# Fitting an antibody to an acidic, partly greasy surface

The site on this phosphoribosylpyrophosphate synthetase from Chitinophagaceae posed a mixed chemical problem. Aspartates and glutamates, which are costly to pull out of water, lay beside leucines and aromatic rings, which tend to favor burial. An antibody Fv had to accommodate both. Every structure and outcome described here came from computer prediction, and none was measured at the bench.

Target sequence: MQQNEMNTLSEVLENLKNRSCDVEFLWNENSLVAGGKNYEPQSLQIIKTYRFEGDSNPDDSAILYVLKTNDGVIGYSLDSYGANLNYDEAYNNFIRQIPISGHNEQLKFEL

Starting Fv: VH: QVQLVQSGAEVKKPGASVKVSCKAFGYNFTLTKIHWVRQAPGQGLEWVGWIRIIAGKINYAQKFQGRVTMTRDTSISTAYMELSRLRSDDTAVYYCARSLGHGIILDIWGQGTMVTVSS VL: DIQMTQSPSSVSASVGDRVTIACRASESSYNFLNWYQQRPGKAPQLLIYATKKLQSGVPSRFSGSGSGTDFTLTINSLQPEDFATYYCQQFGESQNTFGGGTKLEIK

Predicted complex (target, then binder):
Amino acid sequence: MQQNEMNTLSEVLENLKNRSCDVEFLWNENSLVAGGKNYEPQSLQIIKTYRFEGDSNPDDSAILYVLKTNDGVIGYSLDSYGANLNYDEAYNNFIRQIPISGHNEQLKFEL
Amino acid sequence: QVQLVQSGAEVKKPGASVKVSCKAFGYNFTLTKIHWVRQAPGQGLEWVGWIRIIAGKINYAQKFQGRVTMTRDTSISTAYMELSRLRSDDTAVYYCARSLGHGIILDIWGQGTMVTVSS
Amino acid sequence: DIQMTQSPSSVSASVGDRVTIACRASESSYNFLNWYQQRPGKAPQLLIYATKKLQSGVPSRFSGSGSGTDFTLTINSLQPEDFATYYCQQFGESQNTFGGGTKLEIK
Repeated sequence: MQQNEMNTLSEVLENLKNRSCDVEFLWNENSLVAGGKNYEPQSLQIIKTYRFEGDSNPDDSAILYVLKTNDGVIGYSLDSYGANLNYDEAYNNFIRQIPISGHNEQLKFEL
Repeated sequence: QVQLVQSGAEVKKPGASVKVSCKAFGYNFTLTKIHWVRQAPGQGLEWVGWIRIIAGKINYAQKFQGRVTMTRDTSISTAYMELSRLRSDDTAVYYCARSLGHGIILDIWGQGTMVTVSS
Repeated sequence: DIQMTQSPSSVSASVGDRVTIACRASESSYNFLNWYQQRPGKAPQLLIYATKKLQSGVPSRFSGSGSGTDFTLTINSLQPEDFATYYCQQFGESQNTFGGGTKLEIK
């Protein structure tokens, strides 16, 4: 069991809230949006990724991406999938274009 | 089968509160948001707010701020909307609807709950 | 919040007609819009999402288009089951709003 990868989704979200890093980025089928702004992948960094398996159904999964914008906003996008939780390839392709931040930035979000 | 099933009709007096339930079937409730949307008789749809089921993060429409409370009980896959200080113009059908975790498309709707507020 | 204006508020048409329903946003924002159909006495159902994508099971006579502030729903060759009220909705954090609706009535 790894420390930060085995935290519950609820614990991670509460920790982000306590750190004022809980802006939610929503997928609008083209870009991530928050606070009335659209963000392209080049305007974002992934500073931490958490993977969660469904507690009652292992086919259900969630991935939480902690994101930082070029203008200093820190928040998350929650990807969830499983039976009858459909996801389009466009979201996943968008996420794959987002650069991953350096090691020092990632250490600030160890939970 | 994926569905949302709501509690039955309510009749309330002005000044009271009402709590409507929305039970989810056939999908992982915890990984989604539940929205509440109301429709006064003969009127259009009005968004009330959403709750992200995991961790309970809320977003209420400004009109309802201070009067609405959205909660959930993940052990029974049920979301709740409570509206307080009811007035006659709160008479409406209240719907719950699901959106997926990263999005806000309302793809599954409950059958609606009629709430009547009369003196 | 964005205000959504639908026009017309109602339209009378016959089976087989082509109908276009408009939705205008008060500002150019996310450039994506959803459409819902509500038959009398029933809950709304998702019809079109992301401006032009048909929900599963929706007939091809329905189409959506638009960008910026102006969006349309088009129904080609109306069927009896299409007489309903149609709502647009734009999504976003503070911008979850519905249009006022367009009631499509049999002539």

Numbering runs sequentially along each chain, without an antibody numbering scheme, and binder residues are marked heavy or light.

In the starting model, heavy K33 and R52 formed salt bridges with target E24, while heavy I54 and A55 rested against helical target residues L9 and L13. Heavy H102 paired its backbone with that of target W27 and L78. The light chain covered the stretch from target N28 to G35.

## 1. Heavy 52 and 102

Changing R to H at heavy position 52 and H to F at heavy position 102 was predicted to weaken binding. The complex had no reliable pose. Histidine is shorter than arginine and mostly neutral, so it may have failed to maintain the salt bridge to target E24, though either mutation could have been responsible.

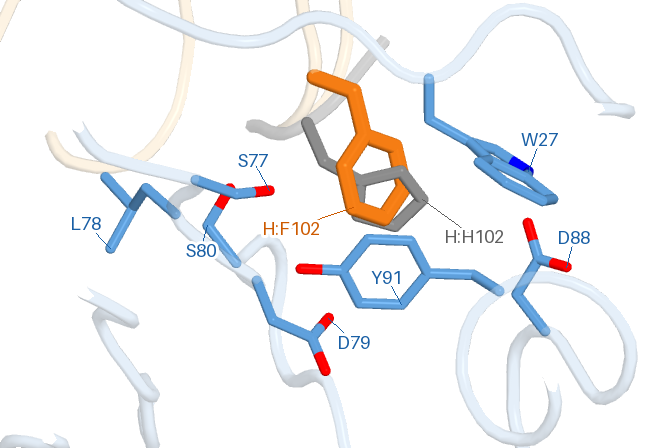
H to F at heavy position 102 near target W27, D79 and Y91, with the old side chain gray, the new one orange and target residues blue. In every panel, a dashed line is a polar contact in that particular model; a bond that most other predictions lack is treated as absent in the text.

## 2. Heavy 101 and light 30

With G to E at heavy position 101 and Y to M at light position 30, the modelled interaction became much weaker than the start. The binder could not be placed with confidence. Heavy G101 had grazed target E24, L78 and S80, so glutamate plausibly introduced charge repulsion. The light chain also gave up the ring that had covered target V33.

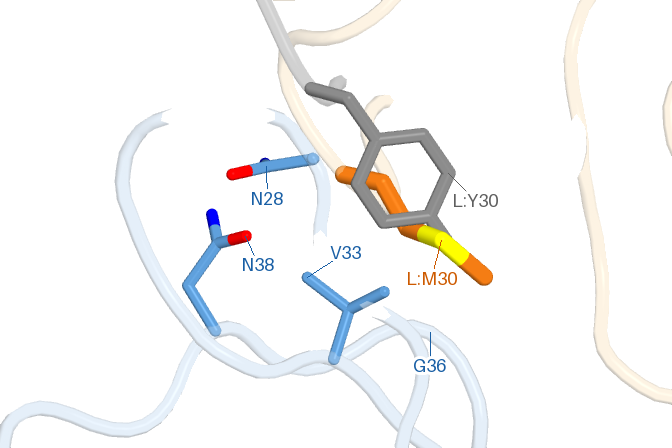
Y to M at light position 30, beside target N28, V33 and N38.

## 3. Heavy 31 and light 91

L to T at heavy position 31 and F to N at light position 91 sharply weakened predicted binding, leaving the pose uncertain. Heavy L31 had nestled against target D60, S80 and L85, whereas light F91 only brushed target N28. Smaller, more polar side chains probably sacrificed useful packing.

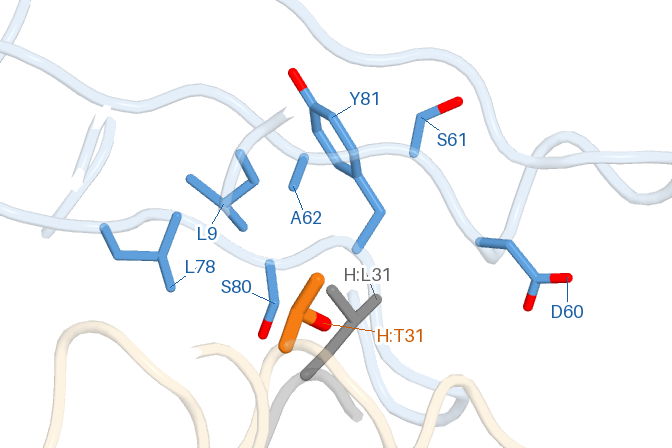
L to T at heavy position 31, among target D60, A62 and S80.

## 4. Heavy 33

K to R at heavy position 33 left predicted binding about the same. Arginine preserved this CDR-H1 position's salt bridge to target E24. Heavy L31 gained packing with target A62, and heavy R52 with target E24, but heavy A55 and K57 let go of target L13 and D22, respectively. These shifts may have cancelled out, and the start remained the best design so far.

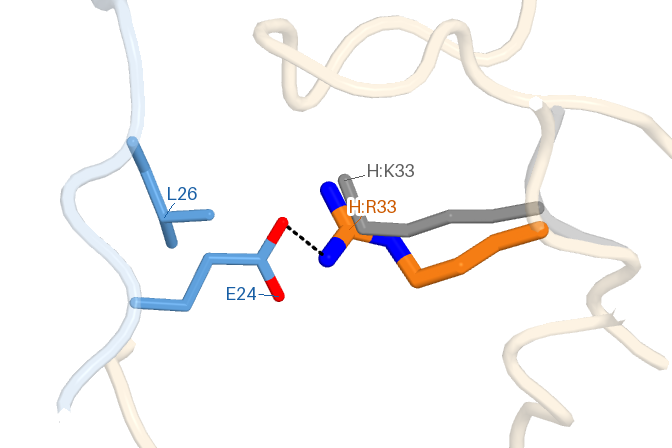
K to R at heavy position 33, with target E24 and L26.

## 5. Heavy 105 and light 91

This design combined I to Y at heavy position 105 with F to Y at light position 91, and the modelled interaction hardly changed. Neither tyrosine found a lasting partner. Light K53 took over packing against target E29 from heavy I105, among other exchanges that apparently balanced. Neither mutation was kept.

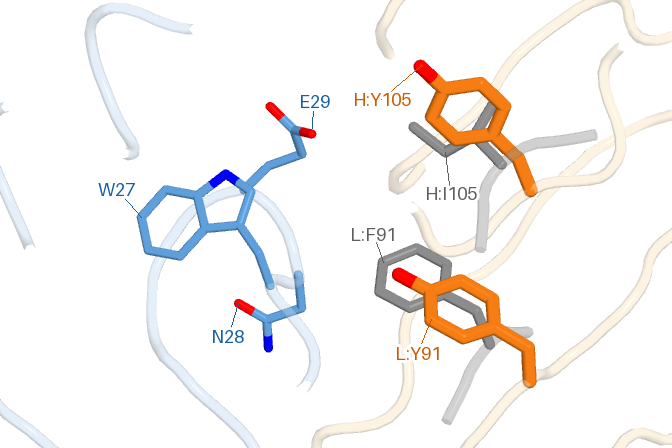
F to Y at light position 91 and I to Y at heavy position 105, near target W27, N28 and E29.

## 6. Heavy 27 and 54

Predicted binding weakened with Y to V at heavy position 27 and I to F at heavy position 54. Heavy Y27 had only skimmed target N84, while heavy I54 sat against target L9. A rigid ring may have fitted that helix poorly, but no dependable pose emerged to confirm it.

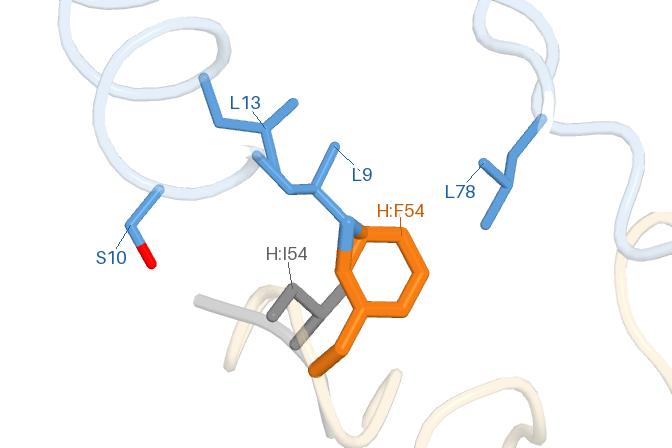
I to F at heavy position 54, beside target L9, S10 and L13.

## 7. Heavy 102 and light 32

H to V at heavy position 102, together with F to Q at light position 32, was predicted to weaken binding greatly. The histidine had leaned on target W27 and Y91, and the phenylalanine on target N28 and N30. Losing both rings may have loosened both chains, although the new arrangement was too uncertain to read.

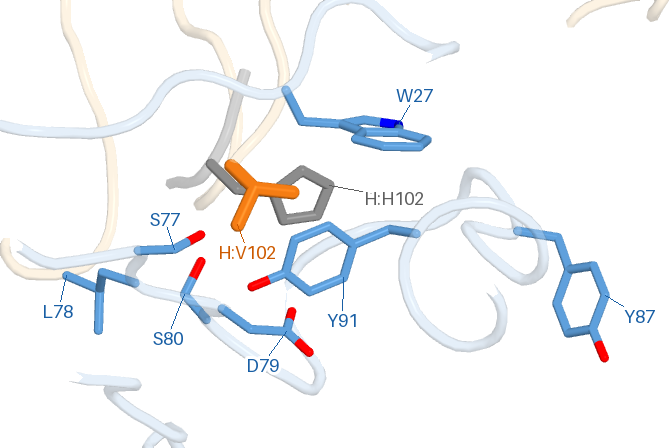
H to V at heavy position 102, with target W27, L78 and Y91.

## 8. Heavy 100 and 102

L to I at heavy position 100, together with H to K at heavy position 102, was predicted to strengthen binding greatly. In CDR-H3, lysine retained the backbone hydrogen bonds to target W27 and L78 and the packing against W27 and Y91. It also reached target D88 and formed a salt bridge with D79.

Lysine's hydrocarbon stem can lie along aromatic rings while its charged tip meets an acid. That made it the likelier contributor, since heavy I100 lost leucine's contacts with target L85 and N86, but the mutations were not tested apart. Both were carried forward.

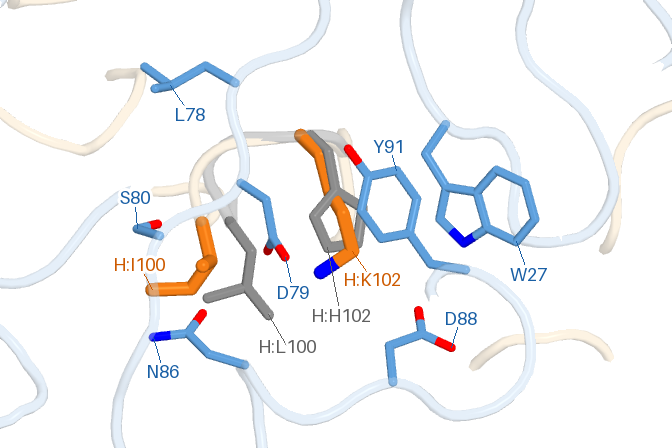
H to K at heavy position 102 and L to I at heavy position 100, with target W27, D79, N86 and D88.

## 9. Light 30 and 32

Y to H at light position 30 and F to S at light position 32 left modelled binding level with design 8. The old CDR-L1 rings had covered target V33, N38, E29 and N30. Their replacements made hydrogen bonds instead, light H30 through its backbone to target N30, and light S32 to the backbone of target N28. Polar contacts seemingly offset the lost packing, and design 8 stayed in place.

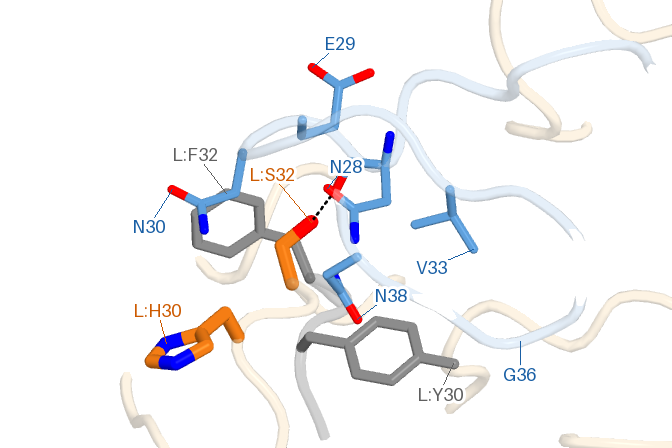
Y to H at light position 30 and F to S at light position 32, near target N28, N30 and V33.

## 10. Heavy 54 and 100

The modelled interaction got far weaker with I to R at heavy position 54 and I to T at heavy position 100. No convincing pose remained. Heavy I54 had lain along target L9, S10 and L13, a largely nonpolar patch that probably offered little to arginine's charge. Heavy I100 had made little contact, though threonine could have altered its loop.

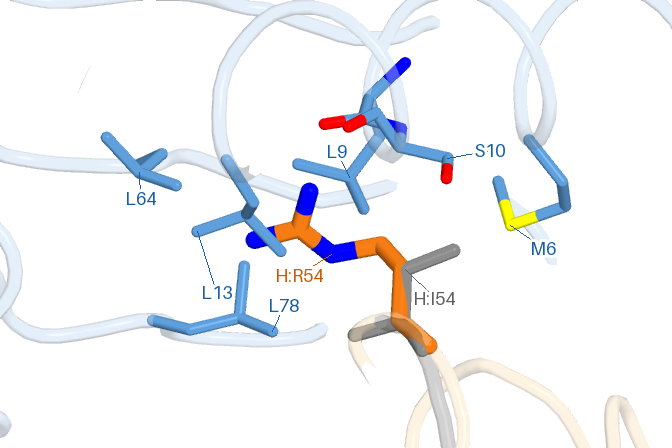
I to R at heavy position 54, overlaid on the earlier design's pose near target L9, S10 and L13.

## 11. Heavy 101 and light 30

G to L at heavy position 101 and Y to N at light position 30 strengthened predicted binding. Leucine settled against target L78, which glycine had scarcely reached, and heavy R52 gained packing with target L13 and a hydrogen bond to target Y76. Light N30 held on to target N38 but lost tyrosine's other contacts. Filling space beside target L78 was a plausible explanation, though unproven. This pair became the best design so far.

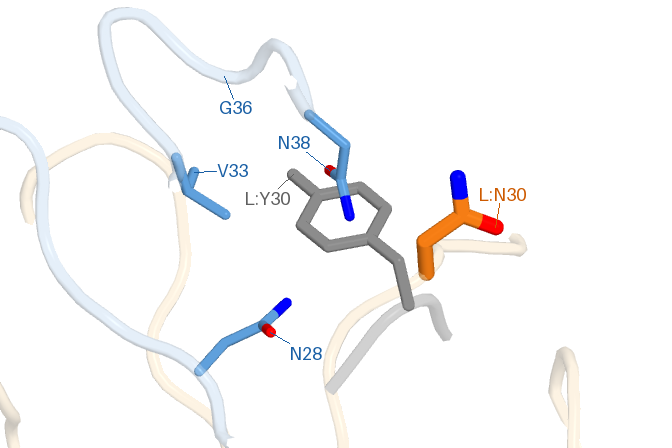
Y to N at light position 30, beside target N28, V33 and N38.

## 12. Heavy 101

A single mutation, L to W at heavy position 101, made the modelled interaction much weaker than in design 11. Tryptophan made only glancing contact with target L78, and neighboring heavy K102 lost its backbone hydrogen bond to that residue. The bulky ring probably displaced the loop, a cost that new light chain contacts with target N28 and E29 did not repay.

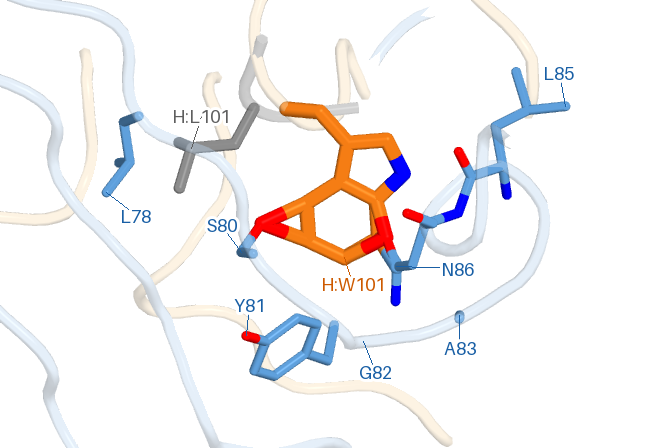
L to W at heavy position 101, with target L78, S80 and L85.

## 13. Heavy 101 and light 50

After L to K at heavy position 101 and A to N at light position 50, predicted binding fell steeply. Heavy K101 left target L78, and heavy K102 lost its backbone pairing with target W27 and L78. Light N50 traded packing against target E29 for a hydrogen bond to the backbone of target N28. Even on this acidic target, a positive charge seemed ill suited to a position facing leucine.

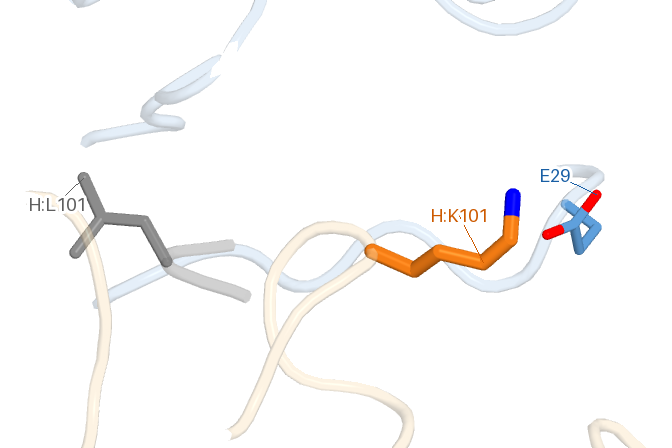
L to K at heavy position 101 near target E29, with the old binder overlaid on the new pose.

## 14. Heavy 52 and 102

Changing R to S at heavy position 52 and K to D at heavy position 102 was predicted to weaken binding severely. The binder's placement became unclear. Arginine had formed a salt bridge with target E24, and lysine with target D79 and D88. Removing both positive charges while putting an acid among acids likely turned attraction into repulsion.

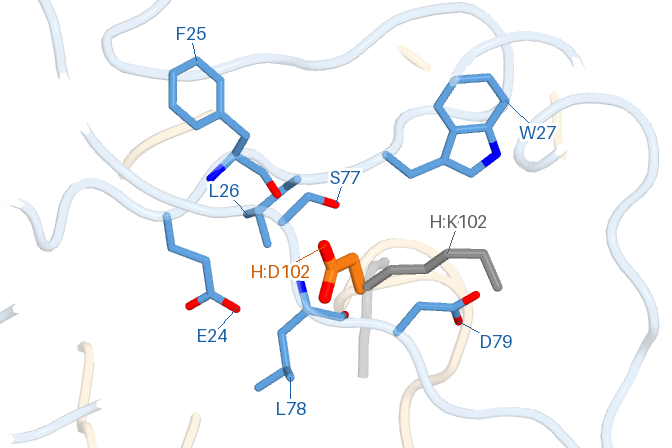
K to D at heavy position 102, overlaid on the earlier design's pose near target W27, L78 and D79.

## 15. Heavy 33

K to R at heavy position 33, this time added to design 11, made the modelled interaction stronger. The salt bridge to target E24 persisted. Heavy L31 gained contact with target A62, and light F91 with target N28 and V33, while light N30 lost target N38. The same mutation had been neutral in design 4, so its value evidently depended on the surrounding residues, perhaps through how the Fv was seated. It joined the best design so far.

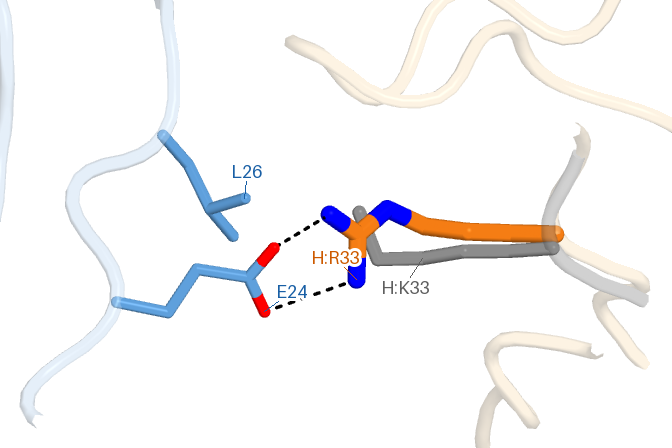
K to R at heavy position 33, beside target E24 and L26.

## 16. Light 32 and 91

F to Y at light position 32 and F to T at light position 91 produced no clear change in predicted binding. Tyrosine preserved the packing against target E29 and N30. Threonine lost the ring's contacts with target L26, N28 and V33, and the contacts did not explain why this cost so little. Design 15 was retained.

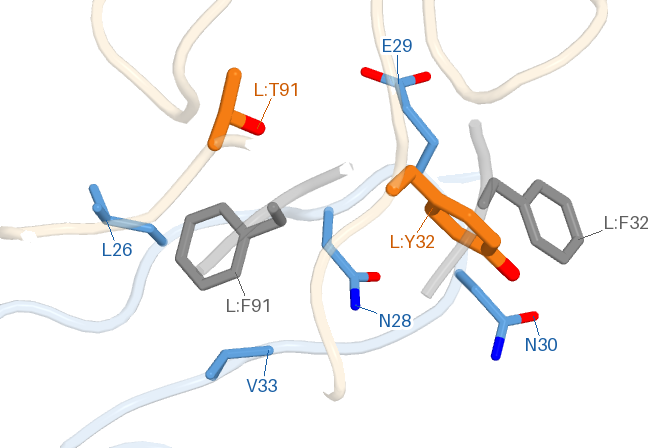
F to Y at light position 32 and F to T at light position 91, near target L26, E29, N30 and V33.

## 17. Heavy 101 and light 93

With L to F at heavy position 101 and E to Y at light position 93, the modelled interaction got far weaker. Phenylalanine still met target L78, but heavy K102 lost its backbone bond there, echoing the tryptophan design and suggesting crowding. Light Y93 touched target G36 without glutamate's hydrogen bond to its backbone, which may also have mattered.

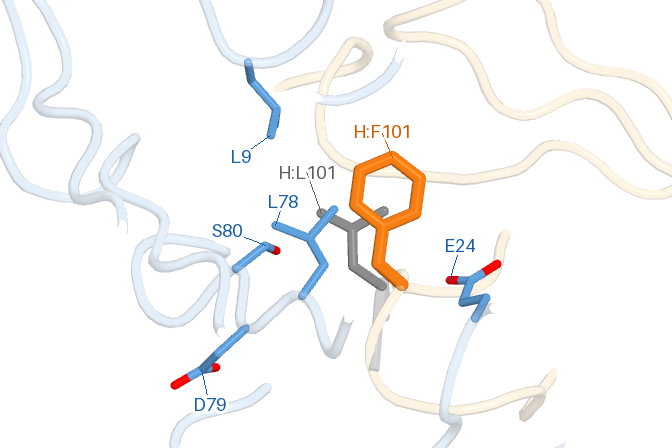
L to F at heavy position 101, with target L78, D79 and S80.

## 18. Heavy 101

L to N at heavy position 101 weakened predicted binding relative to design 15. Asparagine stayed against target L78 and added a hydrogen bond to target S80, but lost the packing with target D79. Light N31 and F91 also lost contact with target N28. Since the two side chains are similar in size, leucine's nonpolar surface appeared to be worth more here than the added bond.

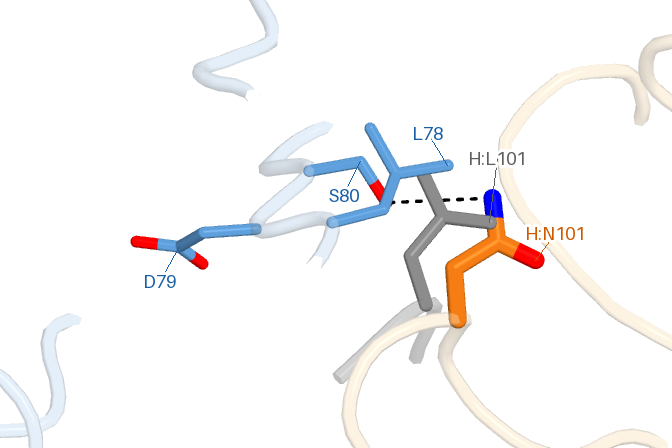
L to N at heavy position 101, beside target L78, D79 and S80.

## What the target wanted

Design 15 was the best overall, with a confidently modelled interface and far stronger predicted binding than the start. Its heavy chain carried K to R at position 33, L to I at position 100, G to L at position 101 and H to K at position 102. Its light chain carried Y to N at position 30.

Final Fv: VH: QVQLVQSGAEVKKPGASVKVSCKAFGYNFTLTRIHWVRQAPGQGLEWVGWIRIIAGKINYAQKFQGRVTMTRDTSISTAYMELSRLRSDDTAVYYCARSILKGIILDIWGQGTMVTVSS VL: DIQMTQSPSSVSASVGDRVTIACRASESSNNFLNWYQQRPGKAPQLLIYATKKLQSGVPSRFSGSGSGTDFTLTINSLQPEDFATYYCQQFGESQNTFGGGTKLEIK

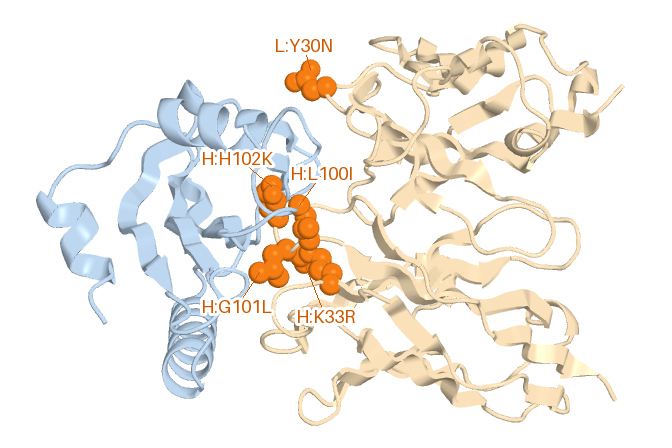
The final complex, with the target pale blue, the binder pale orange and side chains that differ from the start as orange spheres.

The predictions favored positive charge placed where it could meet an acid: heavy R33, R52 and K57 around target E24, and heavy K102 at target D79, its backbone paired with target W27 and L78. Between these, they favored medium-sized aliphatic side chains, with heavy L101 against target L78, heavy I54 on the target helix at L9 and L13, and heavy L31 near target A62 and S80. The light chain was more forgiving, accepting several substitutions at positions 30, 32 and 91.

The clearest things to avoid were a bulky ring or a polar side chain in place of heavy L101. Paired mutations also argued, less directly, against charge at heavy 54 or 101, an acid at heavy 102, and shortening heavy R52. On this acidic surface, the predictions rewarded matching each side chain to its immediate neighbors while keeping the CDR-H3 backbone pairing intact.